# Designing a minibinder for ribonuclease P protein component 2

The target was ribonuclease P protein component 2 from Methanobacteriaceae.

Target sequence: MKLKILPPTLRVKKRYVTFELISQIPLRREDVIFIIGEASQDLYGACGTSRFDLWLVKLWKCHSTPDETVMKGIFRCNRDELESVMAIIPTITRFKGRRVVFHTLGISGTIKSAIKKFIKP

Starting minibinder: MSERELSEDEVLDEMRDIWKAGIRRWRRERRRARSRRELRRVYRSTFDAMFDQMDERVFDYFIEYFDEAQEEYDDEEEAFAEIFRIAEEEVEQ

The two are predicted to dock like this:
């Protein structure tokens, strides 16, 4: 077993949050980054958000009609912040005055596991 | 066939092209980084650009290297540097 001496900023393990997003309008990658980031800032402020180390990894467009876009995605955060980060998702209900549905599909330690379990089961 | 699904060789060729472009971007941008935080942003922006261009199967090939590096290295910058070292090796073949 490896002995861990953990400087807080150098040895933070990561977790991947897989989500589904349903929107009435088409969304770009930068829109999704804004939605997650703004919700995090509103709930936890700049300092809290900085601790989470949020990173949107990838989006998949699952279904698109003129009135509805369904996307799945994976974002990453620091493992020790996961509970706080998961609380962000249910606060997301609107974007540009339009209703959005944003919910967690699952949590994983790797991107491969996230895809296998939640993107392409 | 080619419209619906790329062959393995075609996936590898596309991966190499995207990695070459990513390596060029990374080399250019890292010269400007003055801190570990800025270097981390250079790595992430490079991955963002690469992921945006990747076909789904190219992405599936890439993430195995990414996940392995993330598990093997405690330091994120070391993990990212290893990913680019592997990418350089793959494109030099």
């Amino acid at each position: 077993m490896k002995l861990k001496i953990l400087p807080p900023t150098l040895r933070v393990k990561k977790r991947y949050v897989t989500f589904e997003l349903i929107s009435q309008i088409p969304l770009r990658r930068e829109d999704v980054i804004f939605i997650i980031g703004e919700a995090s800032q509103d709930l936890y402020g700049a300092c809290g958000t900085s601790r989470f180390d949020l990173w949107l990894v990838k989006l998949w467009k699952c279904h698109s009609t003129p009135d509805e876009t369904v996307m799945k995605g994976i974002f990453r955060c620091n493992r020790d912040e996961l509970e706080s980060v998961m609380a962000i998702i249910p606060t997301i209900t609107r974007f540009k005055g339009r209703r959005v549905v944003f919910h967690t599909l699952g949590i994983s330690g790797t991107i491969k596991s996230a895809i296998k379990k939640f993107i392409k089961p | 066939m080619s419209e619906r699904e790329l062959s393995e060789d075609e996936v590898l060729d596309e991966m190499r092209d995207i990695w070459k472009a990513g390596i060029r971007r990374w080399r250019r941008e890292r010269r400007r980084a003055r801190s570990r935080r800025e270097l981390r942003r250079v790595y992430r922006s490079t991955f963002d650009a690469m992921f945006d261009q990747m076909d789904e199967r190219v992405f599936d090939y890439f993430i195995e290297y990414f996940d392995e590096a993330q598990e093997e290295y405690d330091d994120e910058e070391e993990a990212f540097a290893e990913i680019f070292r592997i990418a350089e090796e793959e494109v030099e073949q």

All structures and outcomes described here were predicted by computation, and none was measured experimentally.

## The contacts along helices 2 and 3

In step 1, the binder mutations E56Y, I63L and D67Q greatly weakened predicted binding relative to the starting design. All lay in helix 3. E56 had hydrogen-bonded to target W60 and formed a salt bridge with target K120, I63 had rested against target I111 and K112, and D67 had hydrogen-bonded to the backbone of that same pair. The variant could not be placed reliably on the target, and the loss could not be assigned to any one mutation. The starting design remained the parent sequence.

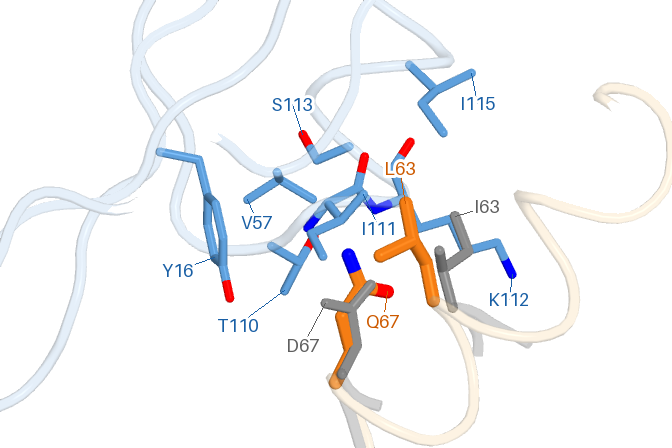
D67Q and I63L are overlaid on the earlier design's pose near target T110, I111 and K112, with old side chains in gray, new ones in orange and target residues in blue. Each close-up shows one of several predicted models, with close polar atoms joined by dashes; a bond that most other predictions lack is treated as absent in the text.

Step 2 examined the F47L variant, and the predicted effect was inconsequential. In helix 2, leucine lay against target W55 just as phenylalanine had, suggesting that this contact needed a hydrophobic group but not necessarily a ring. The parent sequence kept F47.

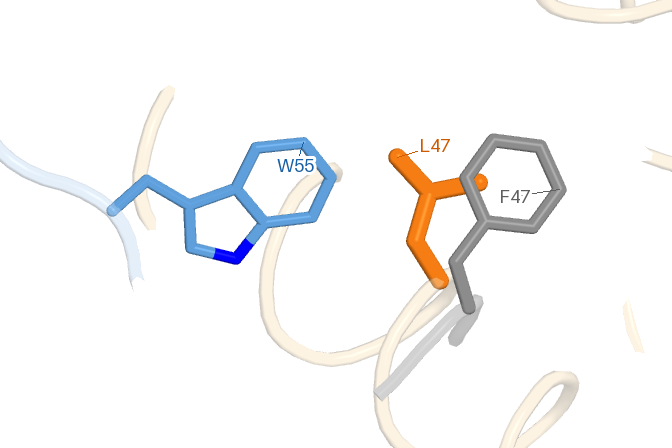
F47L is shown beside target W55.

In step 3, F59W, D75E and E76M were evaluated together, and the prediction was strongly unfavorable. F59, in helix 3, had nestled among target K58, W60, I111 and I115. E76, in helix 4, had formed salt bridges with target K14 and R76, while the loop residue D75 had no consistent contact. Crowding by tryptophan or loss of the charge at 76 could each explain why no dependable complex emerged. None of the mutations was kept.

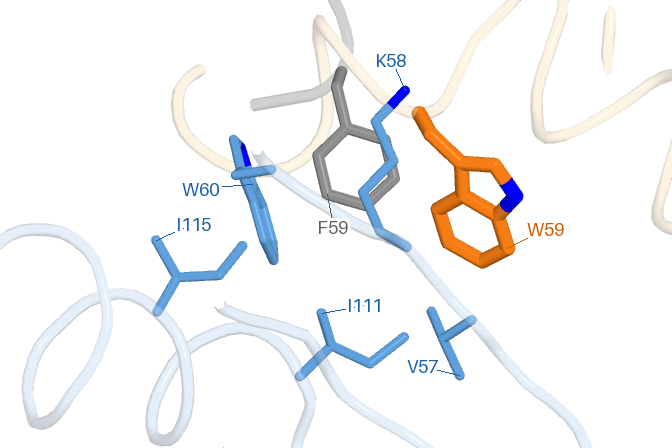
F59W is shown among target V57, K58, W60, I111 and I115.

Step 4 tried I63M alone, which seemed to hurt predicted binding badly. The isoleucine had contacted target I111 and K112, but the methionine variant had no well-defined placement and was dropped. A longer side chain may have been hard to fit between helix 3 and the target.

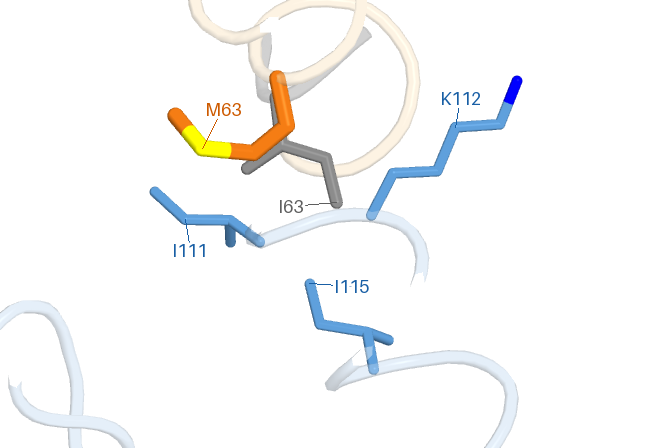
I63M is shown near target I111, K112 and I115.

Step 5 modeled F66V, which appeared to impair binding severely. From helix 3, the F66 ring had lain against both W55 and I111 of the target. Valine is probably too short to bridge them, and it is also less comfortable in a helix. The binding geometry became uncertain, and F66 stayed.

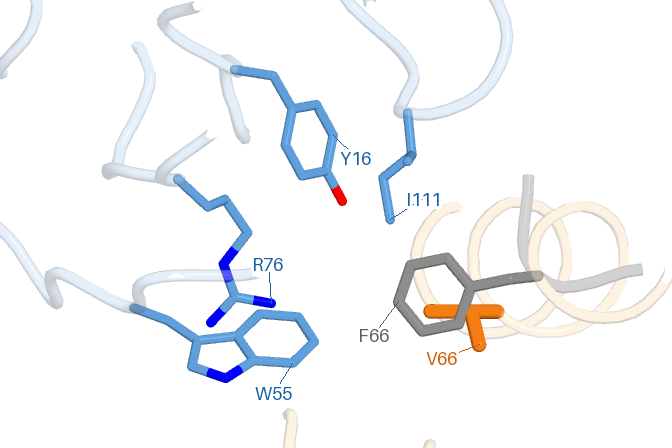
F66V is shown with target Y16, W55, R76 and I111.

## The connecting loop and the aromatic contacts

In step 6, M54W left predicted binding far weaker than in the parent sequence. M54, in the loop between helices 2 and 3, had only grazed target K58, so its contacts did little to explain why the variant lacked a reliable position on the target. A bulky ring might have disturbed the loop. The mutation was discarded.

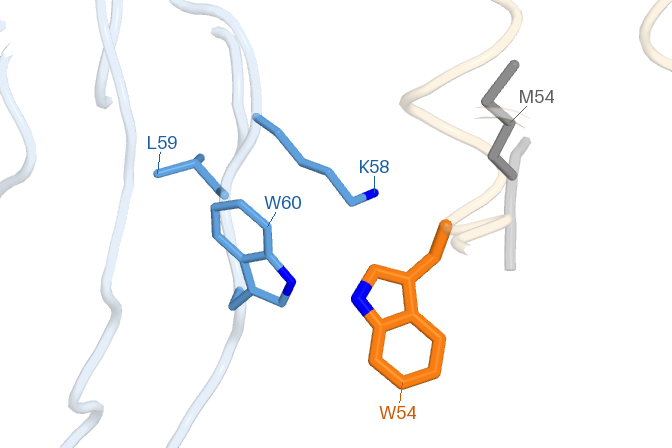
M54W is overlaid on the earlier design's pose near target K58, L59 and W60.

Step 7 assessed the F66L variant, and the computed verdict was highly detrimental. Leucine is hydrophobic and suits a helix, yet it gave no convincing complex and was not retained. Together with the valine result, this suggested that spanning target W55 and I111 called for the broad, flat face of an aromatic ring.

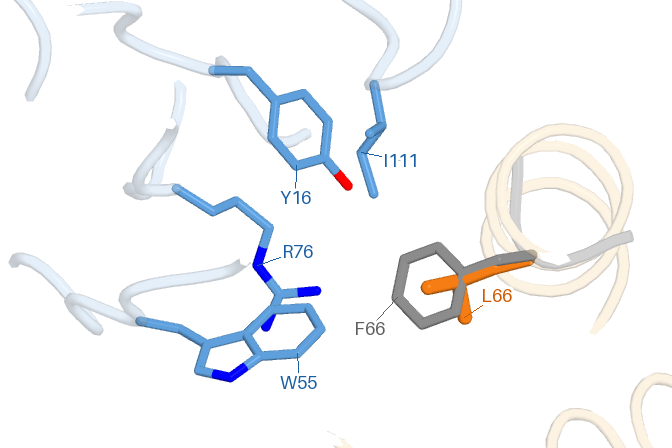
F66L is shown with target Y16, W55, R76 and I111.

When F51Y was evaluated in step 8, the predicted effect on binding was very unfavorable. F51, in helix 2, had sat against target W55 and V57. Tyrosine adds only a hydroxyl, but that group needs room and a hydrogen-bonding partner, and this hydrophobic site may have offered neither. No trustworthy arrangement was found, and the parent sequence was unchanged.

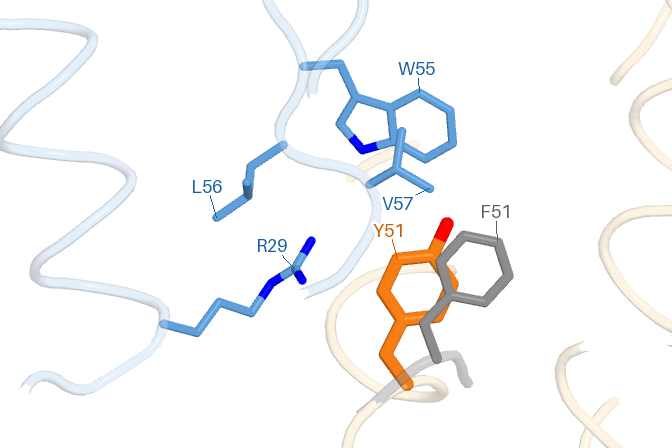
F51Y is shown near target R29, W55, L56 and V57.

Step 9 combined F66M, D67N and E71Y in helix 3, and these seemed to damage predicted binding heavily. They removed the ring that met target W55 and I111, neutralized the aspartate facing the backbone of target I111 and K112, and enlarged a residue that had only brushed target G109 and T110. The variant had no settled placement and was set aside. Losing the ring was a plausible cause, but this step did not isolate it.

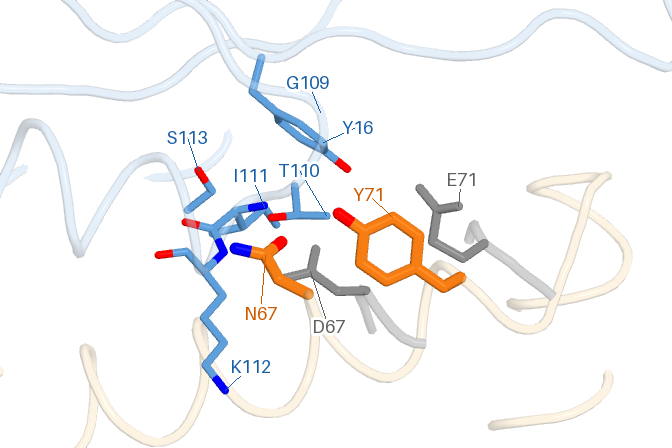
D67N and E71Y are overlaid on the earlier design's pose near target G109, T110, I111 and K112.

## The acidic residues and the loop beside them

Step 10 modeled D60E, which appeared to enhance binding. In helix 3, D60 had formed a salt bridge with target K120. Glutamate preserved that bridge and also lay against target I115. Its extra methylene probably supplied nonpolar contact while leaving the charge within reach of the lysine. This variant became the parent sequence.

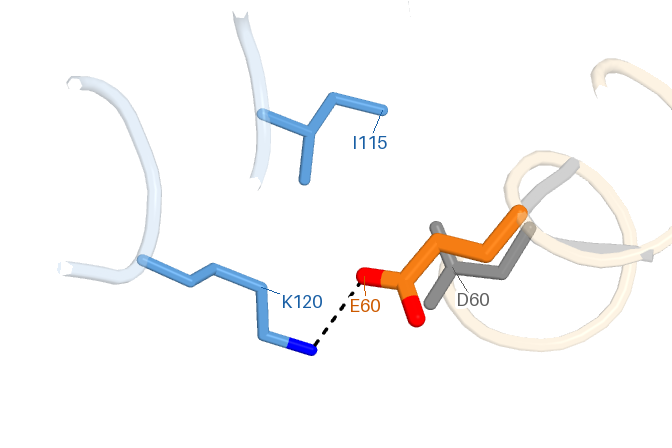
D60E is shown with target I115 and K120.

In step 11, D52E improved predicted binding relative to the new parent sequence. Neither residue at this helix 2 position touched the target consistently, and a hydrogen bond from the binder's F51 backbone to target K58 was lost. The contacts therefore did not explain the gain, although glutamate's greater preference for helices may have contributed. D52E was carried forward with D60E.

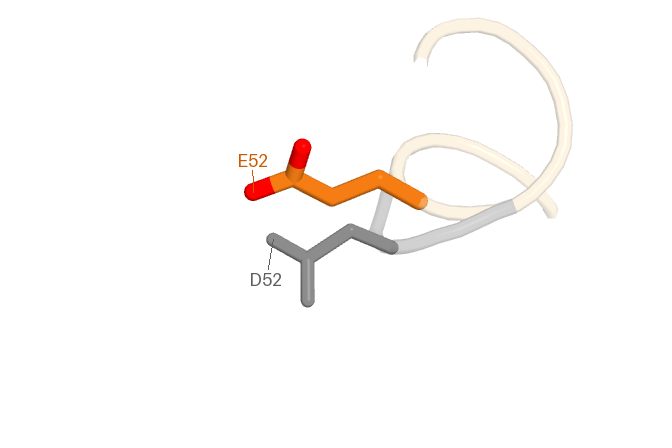
D52E is shown with no target residue close enough to be drawn.

Step 12 examined the M54D variant, and the predicted effect was severely detrimental. A negative charge near target K58 might have looked attractive, but no reliable complex resulted, and methionine was retained. Since both a bulky ring and a small acid fared poorly here, M54 may have supported the loop's shape in a way that its slight target contact did not reveal.

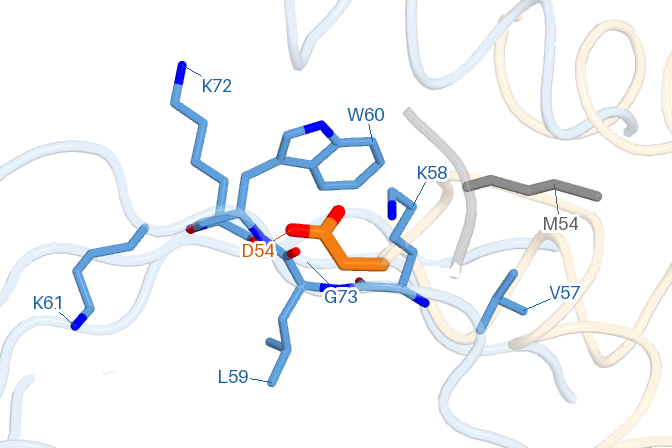
M54D is overlaid on the earlier design's pose near target V57, K58, L59 and W60.

In step 13, D67N was evaluated alone, and the prediction was markedly unfavorable. D67 had rested on target T110 and I111 and hydrogen-bonded to the backbone of I111 and K112, in a target helix beginning just after T110. Backbone NH groups at the start of a helix are good partners for a carboxylate. Asparagine is similar in size but neutral, and it left the binder without a clear placement. Charge thus appeared important, consistent with the earlier variants carrying N67 or Q67, and D67 stayed.

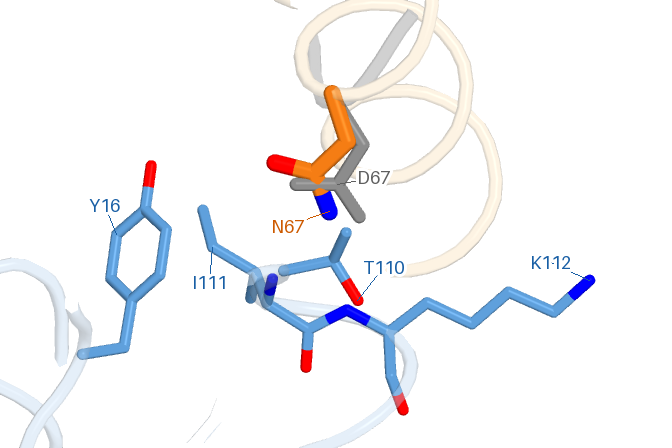
D67N is overlaid on the earlier design's pose near target Y16, T110, I111 and K112.

## The face of helix 3 and the periphery

Step 14 introduced I23L, I63A and F66Y, which together seemed to help predicted binding. Position 23, in helix 1, had no lasting target contact before or after. A63 still touched target I111 but no longer reached K112. Y66 preserved the ring's contacts with target W55 and I111 and added a hydrogen bond to target R76.

Elsewhere, the binder's backbone at F51 and M54 gained hydrogen bonds to target K58, while those from binder E56 to target W60 and from binder Q70 to target R76 disappeared. The result fitted a need for a ring at 66 and limited room at 63, although no single mutation could be credited. All three entered the parent sequence.

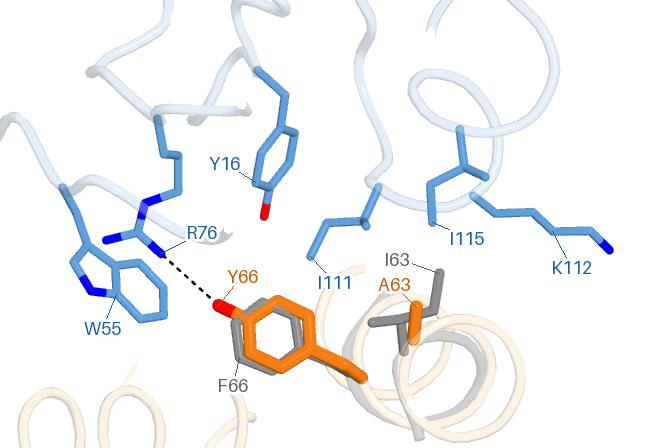
F66Y and I63A are shown with target W55, R76, I111 and K112.

Step 15 modeled F80H, and it appeared to strengthen binding. F80, in helix 4, had made only glancing contact with target R76, and histidine made no persistent contact at all. The interface offered no clear reason for the improvement. F80H was kept.

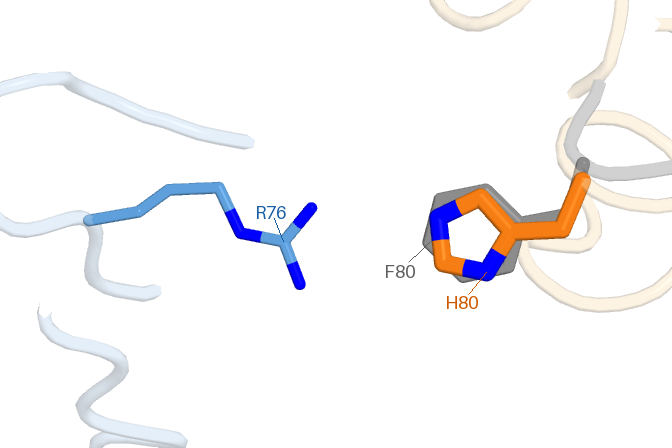
F80H is shown near target R76.

In step 16, E92R weakened predicted binding relative to the parent sequence. This loop position near the binder's C terminus had no regular target contact with either side chain. Reversing its charge may have reduced long-range attraction to a lysine- and arginine-rich target, but no direct contact accounted for the loss. E92 was retained.

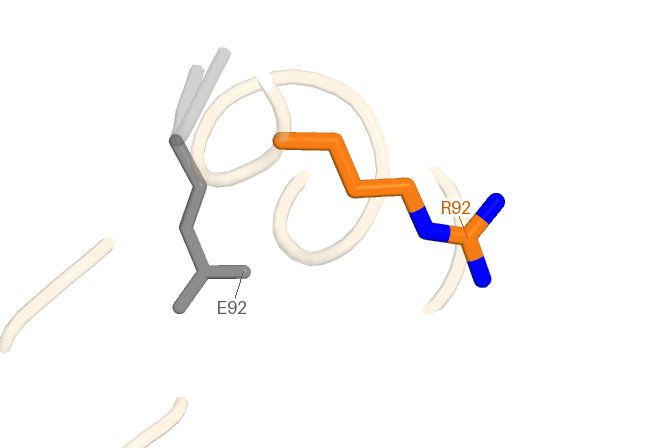
E92R is shown with the old binder overlaid on the new pose and no target residue close enough to be drawn.

## The assembled interface

The best design came from step 15 and carried I23L, D52E, D60E, I63A, F66Y and F80H. It was predicted to bind far better than the starting design, and its interface was modeled with confidence.

Final minibinder: MSERELSEDEVLDEMRDIWKAGLRRWRRERRRARSRRELRRVYRSTFDAMFEQMDERVFEYFAEYYDEAQEEYDDEEEAHAEIFRIAEEEVEQ

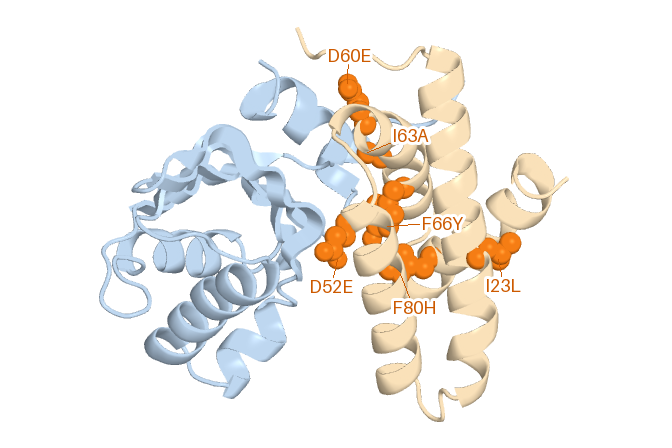
The whole final complex is shown with the target in pale blue, the binder in pale orange and side chains that differ from the start as orange spheres.

The predictions favored an aromatic core on helices 2 and 3, covering target W55, V57, W60, I111 and I115. Phenylalanine suited binder positions 51 and 59, while position 47 accepted either phenylalanine or leucine. Position 66 appeared to need a ring, with tyrosine also able to reach target R76. Position 63 accommodated isoleucine or, alongside Y66 and L23, alanine.

Around that core, the modeled complexes favored acidic binder residues. D67 engaged the backbone of target I111 and K112, and E60 combined a salt bridge to target K120 with contact on I115. Binder D48, E64 and E76 paired with target R29, K112 and R76, and binder R44 with target D53, although none of these was tested alone. Away from direct contact, E52 and H80 were preferred.

The predictions argued against aliphatic side chains at binder position 66, methionine at 63, a hydroxyl on the ring at 51 and a neutral amide at 67. They also disfavored tryptophan or aspartate at 54 and arginine at 92, even though those positions made little or no side-chain contact with the target.